The target was a C-type lysozyme inhibitor domain-containing protein from Gammaproteobacteria, possibly just one domain of the full protein. Its site lay mainly on β-strands, and the binder was an antibody Fv. Every structure and binding outcome described here was predicted by computation, and none was measured.

Target sequence: MKKLIMAILLSIAVPAIAQAKPATCQIEDSGKTIYKGKCNFDPQGNGSFYISHPSFAKKLNFEGIMVWIESKDQAVVQATKLSGGASTWGEATRSQKEKACWVGDWFKVCTWAQ

Starting antibody: VH: QVQLVQSGAEVKKPGSSVKVSCKASGGSFRRYDISWVRQAPGQGLEWMGSILPITGTTNYAQKFQGRVTITADESTSTAYMELSSLRSEDTAVYYCARQDNAAFLHWGQGTLVTVSS VL: DIQMTQSPSSVSASVGDRVTITCRASQGIYNALNWYQQKPGKAPKLLIYAASRLASGVPSRFSGSGSGTDFTLTISSLQPEDFATYYCQQDSGPVTFGQGTKVEIK

Here is the predicted structure of the unmutated complex.
Amino acid sequence: MKKLIMAILLSIAVPAIAQAKPATCQIEDSGKTIYKGKCNFDPQGNGSFYISHPSFAKKLNFEGIMVWIESKDQAVVQATKLSGGASTWGEATRSQKEKACWVGDWFKVCTWAQ
Amino acid sequence: QVQLVQSGAEVKKPGSSVKVSCKASGGSFRRYDISWVRQAPGQGLEWMGSILPITGTTNYAQKFQGRVTITADESTSTAYMELSSLRSEDTAVYYCARQDNAAFLHWGQGTLVTVSS
Amino acid sequence: DIQMTQSPSSVSASVGDRVTITCRASQGIYNALNWYQQKPGKAPKLLIYAASRLASGVPSRFSGSGSGTDFTLTISSLQPEDFATYYCQQDSGPVTFGQGTKVEIK
């Protein structure tokens, strides 16, 4: 008498959490590049995203940059402070010349997939 | 352009609360931090806290933690600051201010709150 | 919290004088330092942001310098409308202001 008891393992499919991806970032201040190099790109929904890198703290005095998408070509850009909270840089538009770039009055933030 | 218009002056008794409003116009409301800064007569500027309307995230100065509540209403583009358990030392002009250029570029006109017996 | 110490507390000066106001942070803040002007009964007005950037519409006689912990606001030739109180403010951590420097007529 062979009784095969098949234990059904219910795999709980954990939804894939959108994870930070390696990217290349360029950050400009008043037309000067203050950072260009590797960064972490973290999607935030609706095209909004957060960029960060461990070197931002020492080089730039902030933790990361949040780009809040308002519409296809409009965003608000914030730097996240080292101590928590945010510092709003202002409105930005998507550059038509460089579509990877968001351009504000004094700043530009560009991201490229690696 | 961006304008911040605050509610009018108030006279309060010790132990009560006050709620000051700050109505924003002339730009995006929900994506800009609104801070509250006060100034007692003859004294300097003192940051109380801030809110980012889109997330509702608040940050409070340690001195005011537990007494201050900052809120925002996106439908009216209005931020609020409520200070409870008022004392005479809370007599001050209360300003709202909005960050732009990583600085307080836009200020409300100020609201005088007088706390007296 | 980061404490901001301004010096001097007051300046007595004449029209045409060069005025220098200093601000020291209790820890490094890179360039996250702003300067404001305030006249009696008025809200503060932004003059300088990011240590050295002149805000739009601010006269070029105002300049800012410094980084790290030590910062300076300079008025190269004081005008009658510059008699006011000046505040520095850091934005690296939870916002704090210096105690203010009153510039008054001699």

Numbering runs sequentially along each chain rather than following an antibody scheme. H: and L: mark heavy- and light-chain residues, and unprefixed residues belong to the target.

In the starting design, which served as the initial lead, CDR-H1 and CDR-H2 covered Trp68, Glu70, Val76 and Gln78. CDR-H3 ran alongside Ser87, Thr88 and Trp89, while the light chain reached Asp29, Asn61, Lys81 and Ser83.

The first variant had tryptophan in place of H:Asn101, and predicted affinity fell sharply. The asparagine's main chain had hydrogen-bonded to that of Trp89. The variant could not be placed reliably on the target, perhaps because an indole was too bulky where the two backbones met.

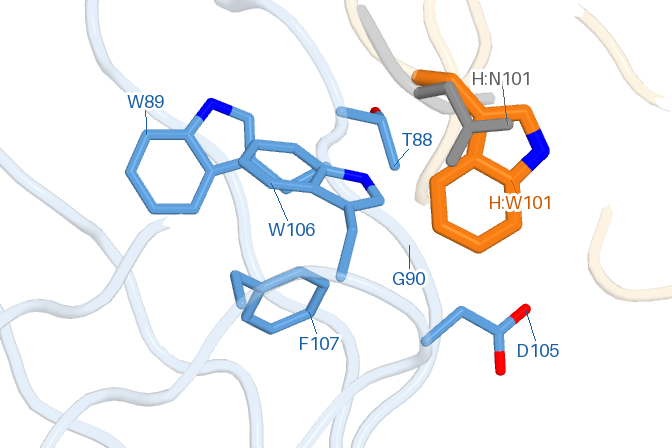
Tryptophan in place of H:Asn101 near Thr88, Trp89 and Trp106, with the old side chain gray, the new one orange and target residues blue. In every panel, a dashed line is a polar contact in that particular model; the text follows the consensus of the predictions, so the two can differ.

Glutamate in place of H:Gln99, together with tyrosine in place of L:Ser92, was strongly disfavored by the calculation. The glutamine had rested against Ser87 and hydrogen-bonded to the Thr88 backbone, and the serine had bonded to Asn61. Glutamate lacks glutamine's hydrogen-bond donor and tyrosine is much larger than serine, but with no dependable model of the complex, neither could be singled out.

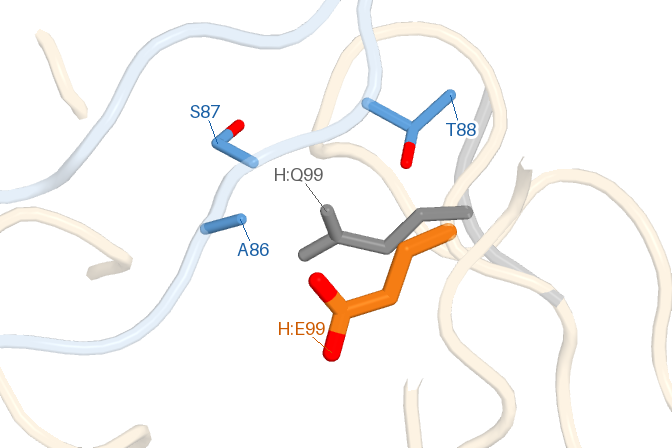
Glutamate in place of H:Gln99 near Ser87 and Thr88, with the variant overlaid on the earlier pose.

A variant with alanine in place of H:Leu52 and threonine in place of L:Gly93 was predicted to bind far worse. The leucine had lain against Gln78, and the glycine's backbone had bonded to Lys81. The binding mode became uncertain. Lost packing or a branched residue crowding CDR-L3 might have been responsible.

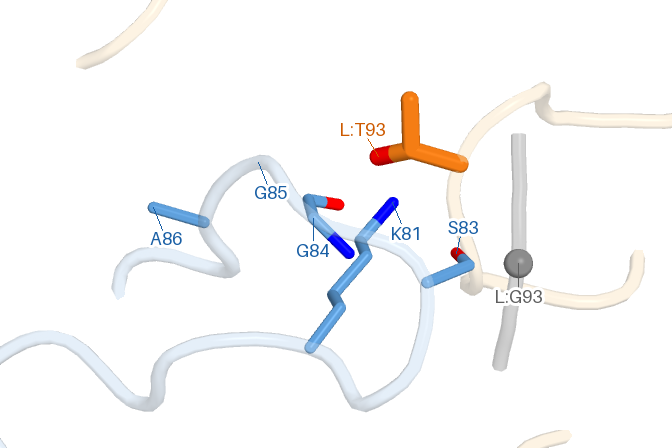
Threonine in place of L:Gly93 near Lys81 and Ser83, with the variant overlaid on the earlier pose.

With threonine in place of H:Arg31 in CDR-H1, predicted affinity rose. Threonine kept the arginine's packing against Trp68, Glu70 and Val76 and its backbone bond to Gln78, while exchanging a hydrogen bond to the Ile69 backbone for one to Glu70. H:Ser28 also bonded to Glu70, and L:Tyr30 to the Lys58 backbone. A short hydroxyl side chain seemed to suit this spot, and the variant became the current lead.

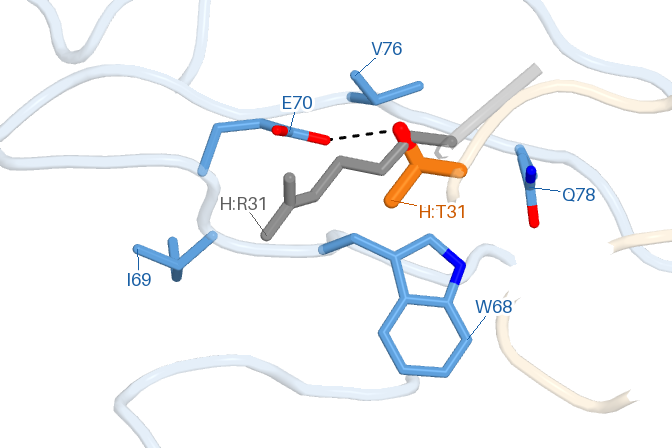
Threonine in place of H:Arg31 near Trp68, Glu70, Val76 and Gln78.

Histidine in place of L:Ser92 was computed to be unfavorable. It still hydrogen-bonded to Asn61, but L:Tyr30 lost its bond to Lys58, suggesting that the larger ring disturbed neighboring CDR-L1.

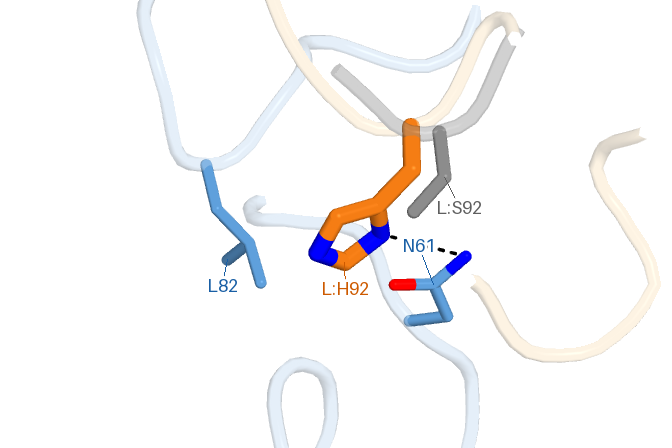
Histidine in place of L:Ser92 near Asn61 and Leu82.

Proline in place of H:Tyr32 left predicted affinity about level, and the current lead was kept. Tyrosine had leaned on Val76 and Thr88, whereas proline only grazed Gln78 and Thr88, and H:Leu52 came away from Gln78. Apparently neither the aromatic ring nor that leucine contact was essential.

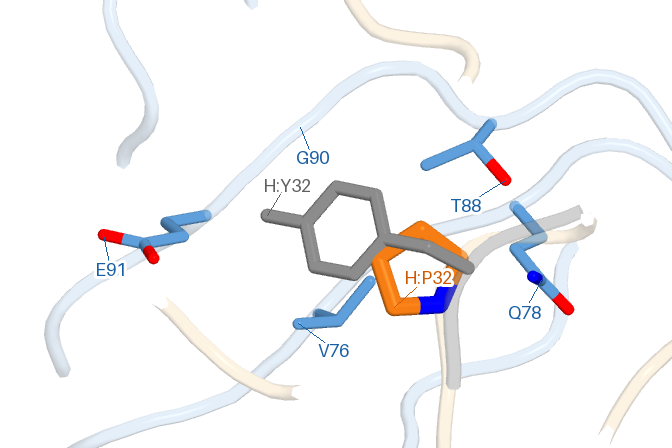
Proline in place of H:Tyr32 near Val76, Gln78 and Thr88.

Predicted affinity was much lower with lysine in place of H:Thr31 and isoleucine in place of H:Tyr32. Lysine formed a salt bridge with Glu70 and bonded to the Ile69 backbone, but both positions lost contact with Val76. The backbone bond between H:Asn101 and Thr88 also went, as did the H:Leu52 and L:Tyr30 contacts with Gln78 and Lys58. A new charge pair evidently did not guarantee a better overall fit.

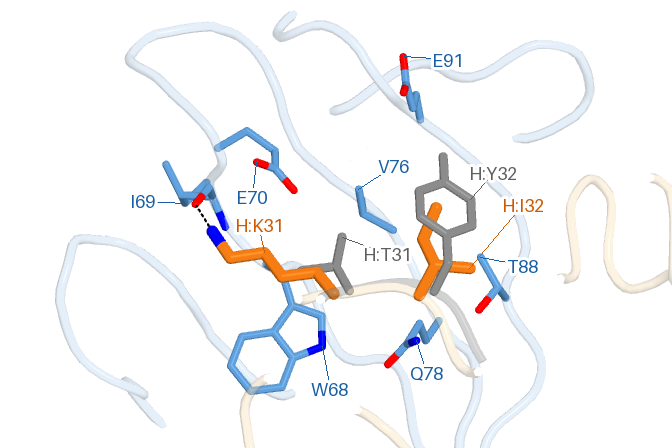
Lysine and isoleucine in place of H:Thr31 and H:Tyr32 near Glu70, Val76 and Thr88.

The calculation disfavored phenylalanine in place of H:Ile54 combined with tryptophan in place of L:Val95. Phenylalanine met Trp68 as isoleucine had, and tryptophan pressed against Lys81, which valine had only brushed. Hydrogen bonds to Ser87 and Asn61 appeared elsewhere, but H:Leu52 left Gln78 and L:Tyr30 left Lys58. The added bulk may have shifted the antibody.

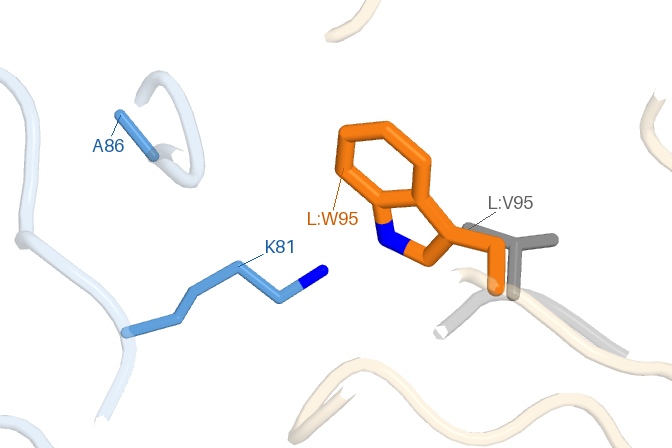
Tryptophan in place of L:Val95 near Lys81 and Ala86.

Isoleucine in place of H:Leu52, paired with glutamine in place of L:Ile29, was predicted to bind worse. The heavy-chain side chain moved from Gln78 to Ala86, while the light-chain one stayed at the fringe of Asn61. H:Asn59 gained contact with Gly84 and Gly85, which perhaps could not offset losing the bonds from L:Ser92 to Asn61 and L:Tyr30 to Lys58.

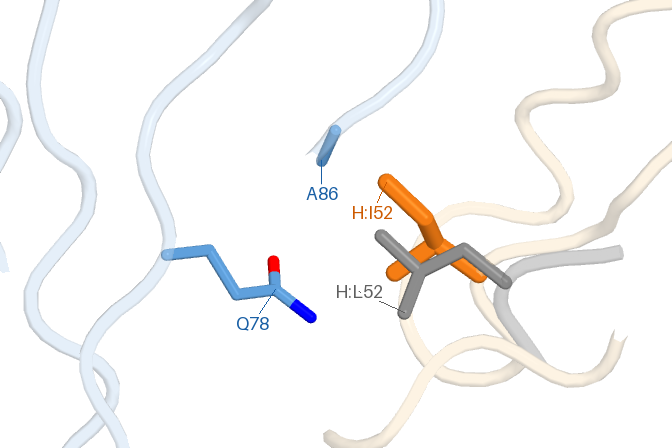
Isoleucine in place of H:Leu52 near Gln78 and Ala86.

With leucine in place of H:Thr31 and valine in place of H:Tyr32, predicted affinity fell steeply. Leucine preserved threonine's packing but could not hydrogen-bond to Glu70, and valine touched Thr88 without reaching Val76. H:Leu52 again left Gln78, and L:Tyr30 left Lys58. Since proline had been tolerated at H:32, the missing hydroxyl at H:31 was a plausible cause, though the mutations were not separated.

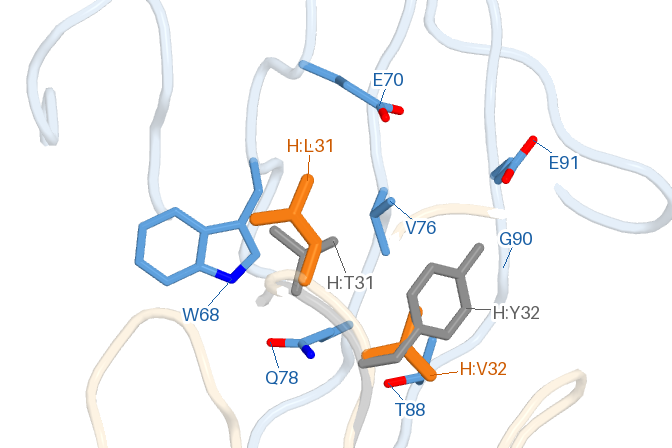
Leucine and valine in place of H:Thr31 and H:Tyr32 near Glu70, Val76 and Thr88.

Threonine in place of H:Ser28 was computed to be favorable. The hydroxyl switched partners from Glu70 to Glu91, and H:Tyr32 also met Glu91 through packing and a hydrogen bond. The added methyl may have steered CDR-H1 toward this second glutamate. This variant became the current lead.

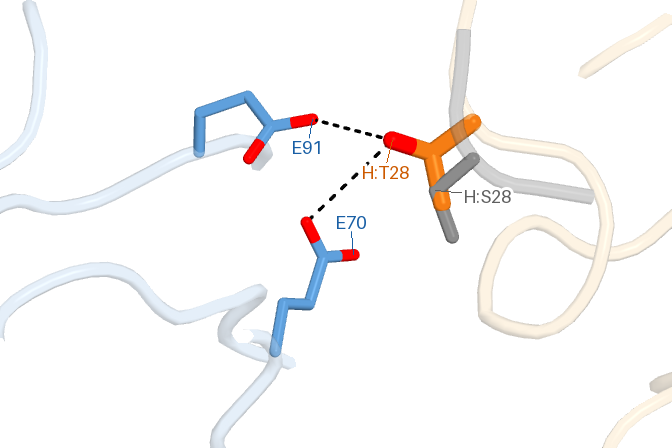
Threonine in place of H:Ser28 near Glu70 and Glu91.

Predicted affinity was higher with arginine in place of L:Tyr30 and lysine in place of L:Pro94. Arginine bonded to the backbone of Lys59 rather than Lys58, and lay along Leu60 as well as Asn61. Proline had simply rested on Ser83, whereas lysine, which has a free backbone NH, made a main-chain hydrogen bond to it. L:Asn31 bonded to Asp29 and H:Asn59 to the Gly84 backbone, although H:Tyr32 released Glu91. Both mutations were carried forward, their separate contributions unknown.

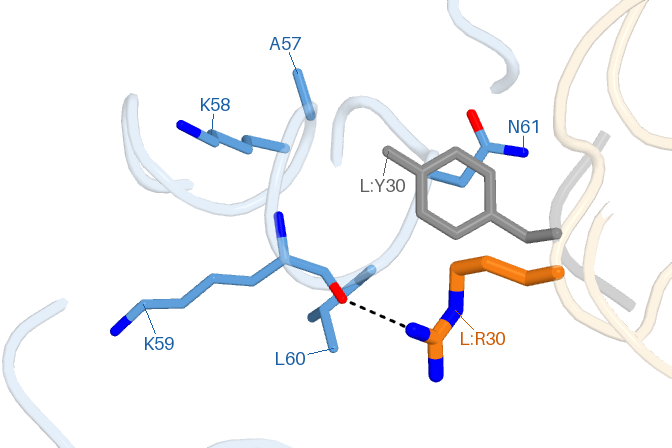
Arginine in place of L:Tyr30 near Lys59, Leu60 and Asn61.

Tyrosine in place of H:Asp33 was computed to be highly unfavorable. Aspartate had hydrogen-bonded to Thr88, while tyrosine spread over Gln78, Gly85 and Ala86 and bonded to the Ala86 backbone. H:Leu52 lost its packing with Gln78 and H:Gln99 with Ser87, so the ring probably displaced its neighbors.

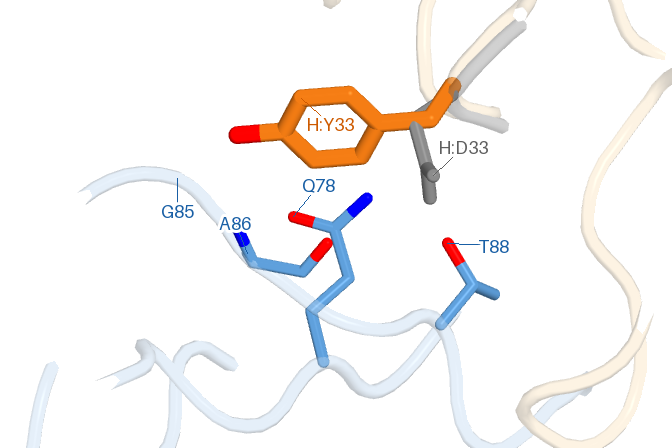
Tyrosine in place of H:Asp33 near Gln78, Ala86 and Thr88.

Threonine in place of L:Gly28 made little difference to predicted affinity and was not kept. Both residues only skimmed Asn61. A salt bridge appeared far away, between H:Arg30 and Glu70, without evident benefit.

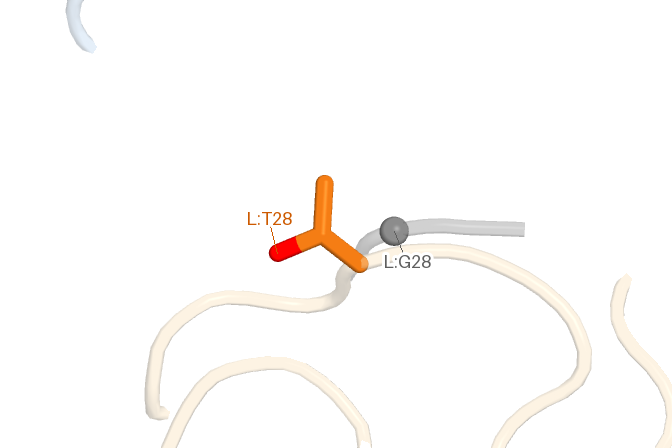
Threonine in place of L:Gly28, with no target residue near enough to be drawn.

Serine in place of H:Asp33 was neutral in the calculation, so the current lead stood. Serine bonded to Thr88 through its own backbone, H:Gln99 settled against Thr88, and H:Arg30 paired with Glu70. The aspartate's charge therefore seemed dispensable.

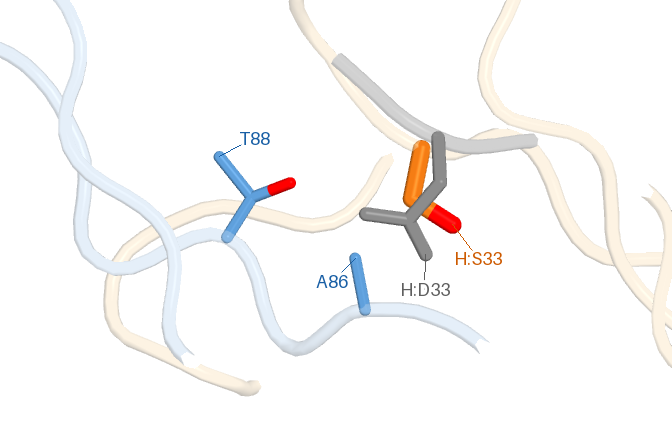
Serine in place of H:Asp33 near Ala86 and Thr88.

Predicted affinity fell with threonine in place of L:Ser92. The hydrogen bond to Asn61 was lost, L:Arg30 slipped off Asn61, and H:Asn101 lost its bonds to the Thr88 backbone and Trp106, although H:Gln99 gained one to Ser87. As with histidine, anything larger than serine appeared to unsettle the surrounding loops.

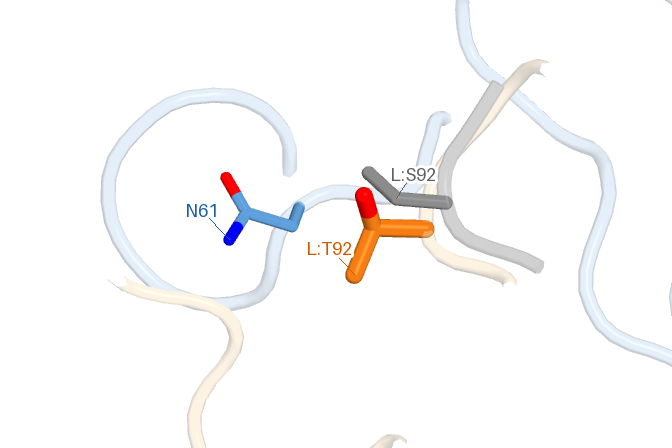
Threonine in place of L:Ser92 near Asn61.

The variant with glycine in place of H:Asp100 was predicted to bind much worse. Aspartate had made only glancing contact with Thr88, Trp89 and Gly90, and glycine added nothing. Yet H:Gln99 lost its packing with Ser87, and H:Asn101 its backbone bond to Thr88. The aspartate probably helped hold CDR-H3 in shape, a role that flexible glycine fills poorly.

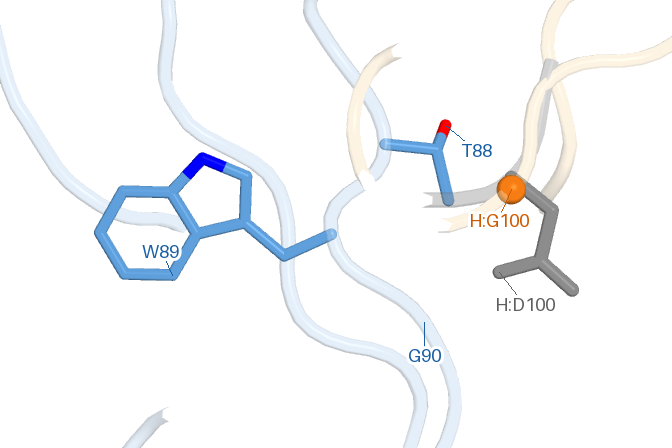
Glycine in place of H:Asp100 near Thr88, Trp89 and Gly90.

Valine in place of H:Asp33, together with asparagine in place of the framework residue L:Tyr49, was favored by the calculation. Valine nestled against Ala86 and bonded to Thr88 through its backbone, while asparagine gave up the tyrosine's contact with Trp106 and found no stable partner. H:Arg30 paired with Glu70 and H:Gln99 met Thr88, but both had done so in the neutral serine variant. Modest nonpolar packing on Ala86 was thus a plausible gain, though the light-chain mutation may have contributed. Both were kept.

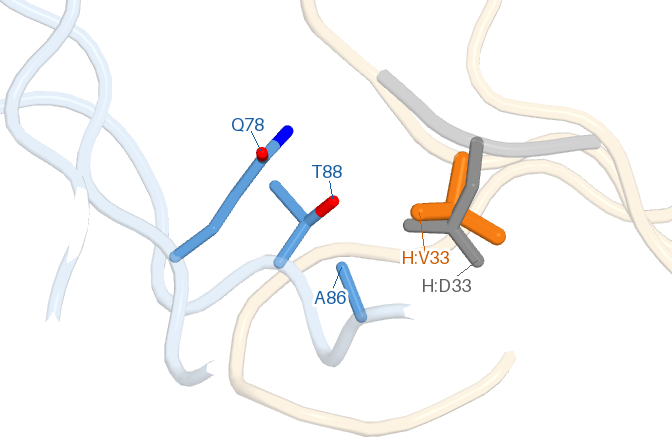
Valine in place of H:Asp33 near Gln78, Ala86 and Thr88.

That variant was the best overall, with a confidently modelled interface and far higher predicted affinity than the start. It carried the new residues H:Thr28, H:Thr31, H:Val33, L:Arg30, L:Asn49 and L:Lys94.

Final antibody: VH: QVQLVQSGAEVKKPGSSVKVSCKASGGTFRTYVISWVRQAPGQGLEWMGSILPITGTTNYAQKFQGRVTITADESTSTAYMELSSLRSEDTAVYYCARQDNAAFLHWGQGTLVTVSS VL: DIQMTQSPSSVSASVGDRVTITCRASQGIRNALNWYQQKPGKAPKLLINAASRLASGVPSRFSGSGSGTDFTLTISSLQPEDFATYYCQQDSGKVTFGQGTKVEIK

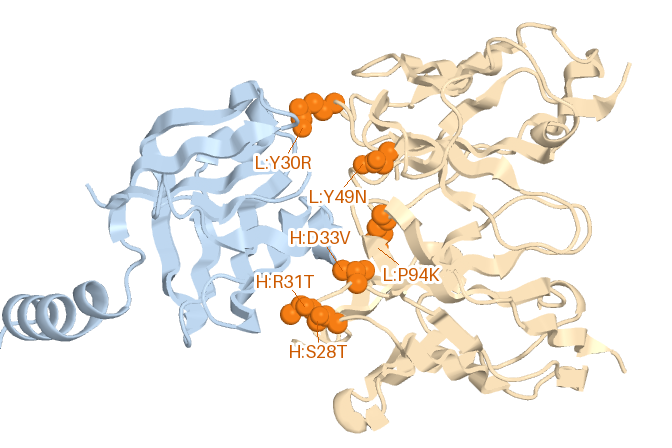
The final complex, with the target pale blue, the antibody pale orange and the mutated side chains as orange spheres.

For this target, the predictions favored keeping H:Gln99, H:Asp100, H:Asn101 and H:Ala102, which lined CDR-H3 up along Ser87 to Trp89, largely through backbone hydrogen bonds. They favored threonine at H:28 and H:31, the latter packing on Trp68 and Val76 while bonding to Glu70, and a small side chain such as valine at H:33 beside Ala86. H:Leu52, H:Ile54 and H:Thr55 covered Gln78 and Trp68, and H:32 tolerated losing its ring.

In the light chain, the best model placed L:Arg30 and L:Arg53 against Asp29, L:Asp91 against Lys81, and L:Ser92 against Asn61, with the backbones of L:Gly93 and L:Lys94 bonding to Lys81 and Ser83. The calculations disfavored large aromatics at H:33 and H:101, glycine at H:100, larger residues at L:92, and the paired mutations that put long side chains at H:31. A new contact was seldom predicted to help when it cost the neighboring loops their own.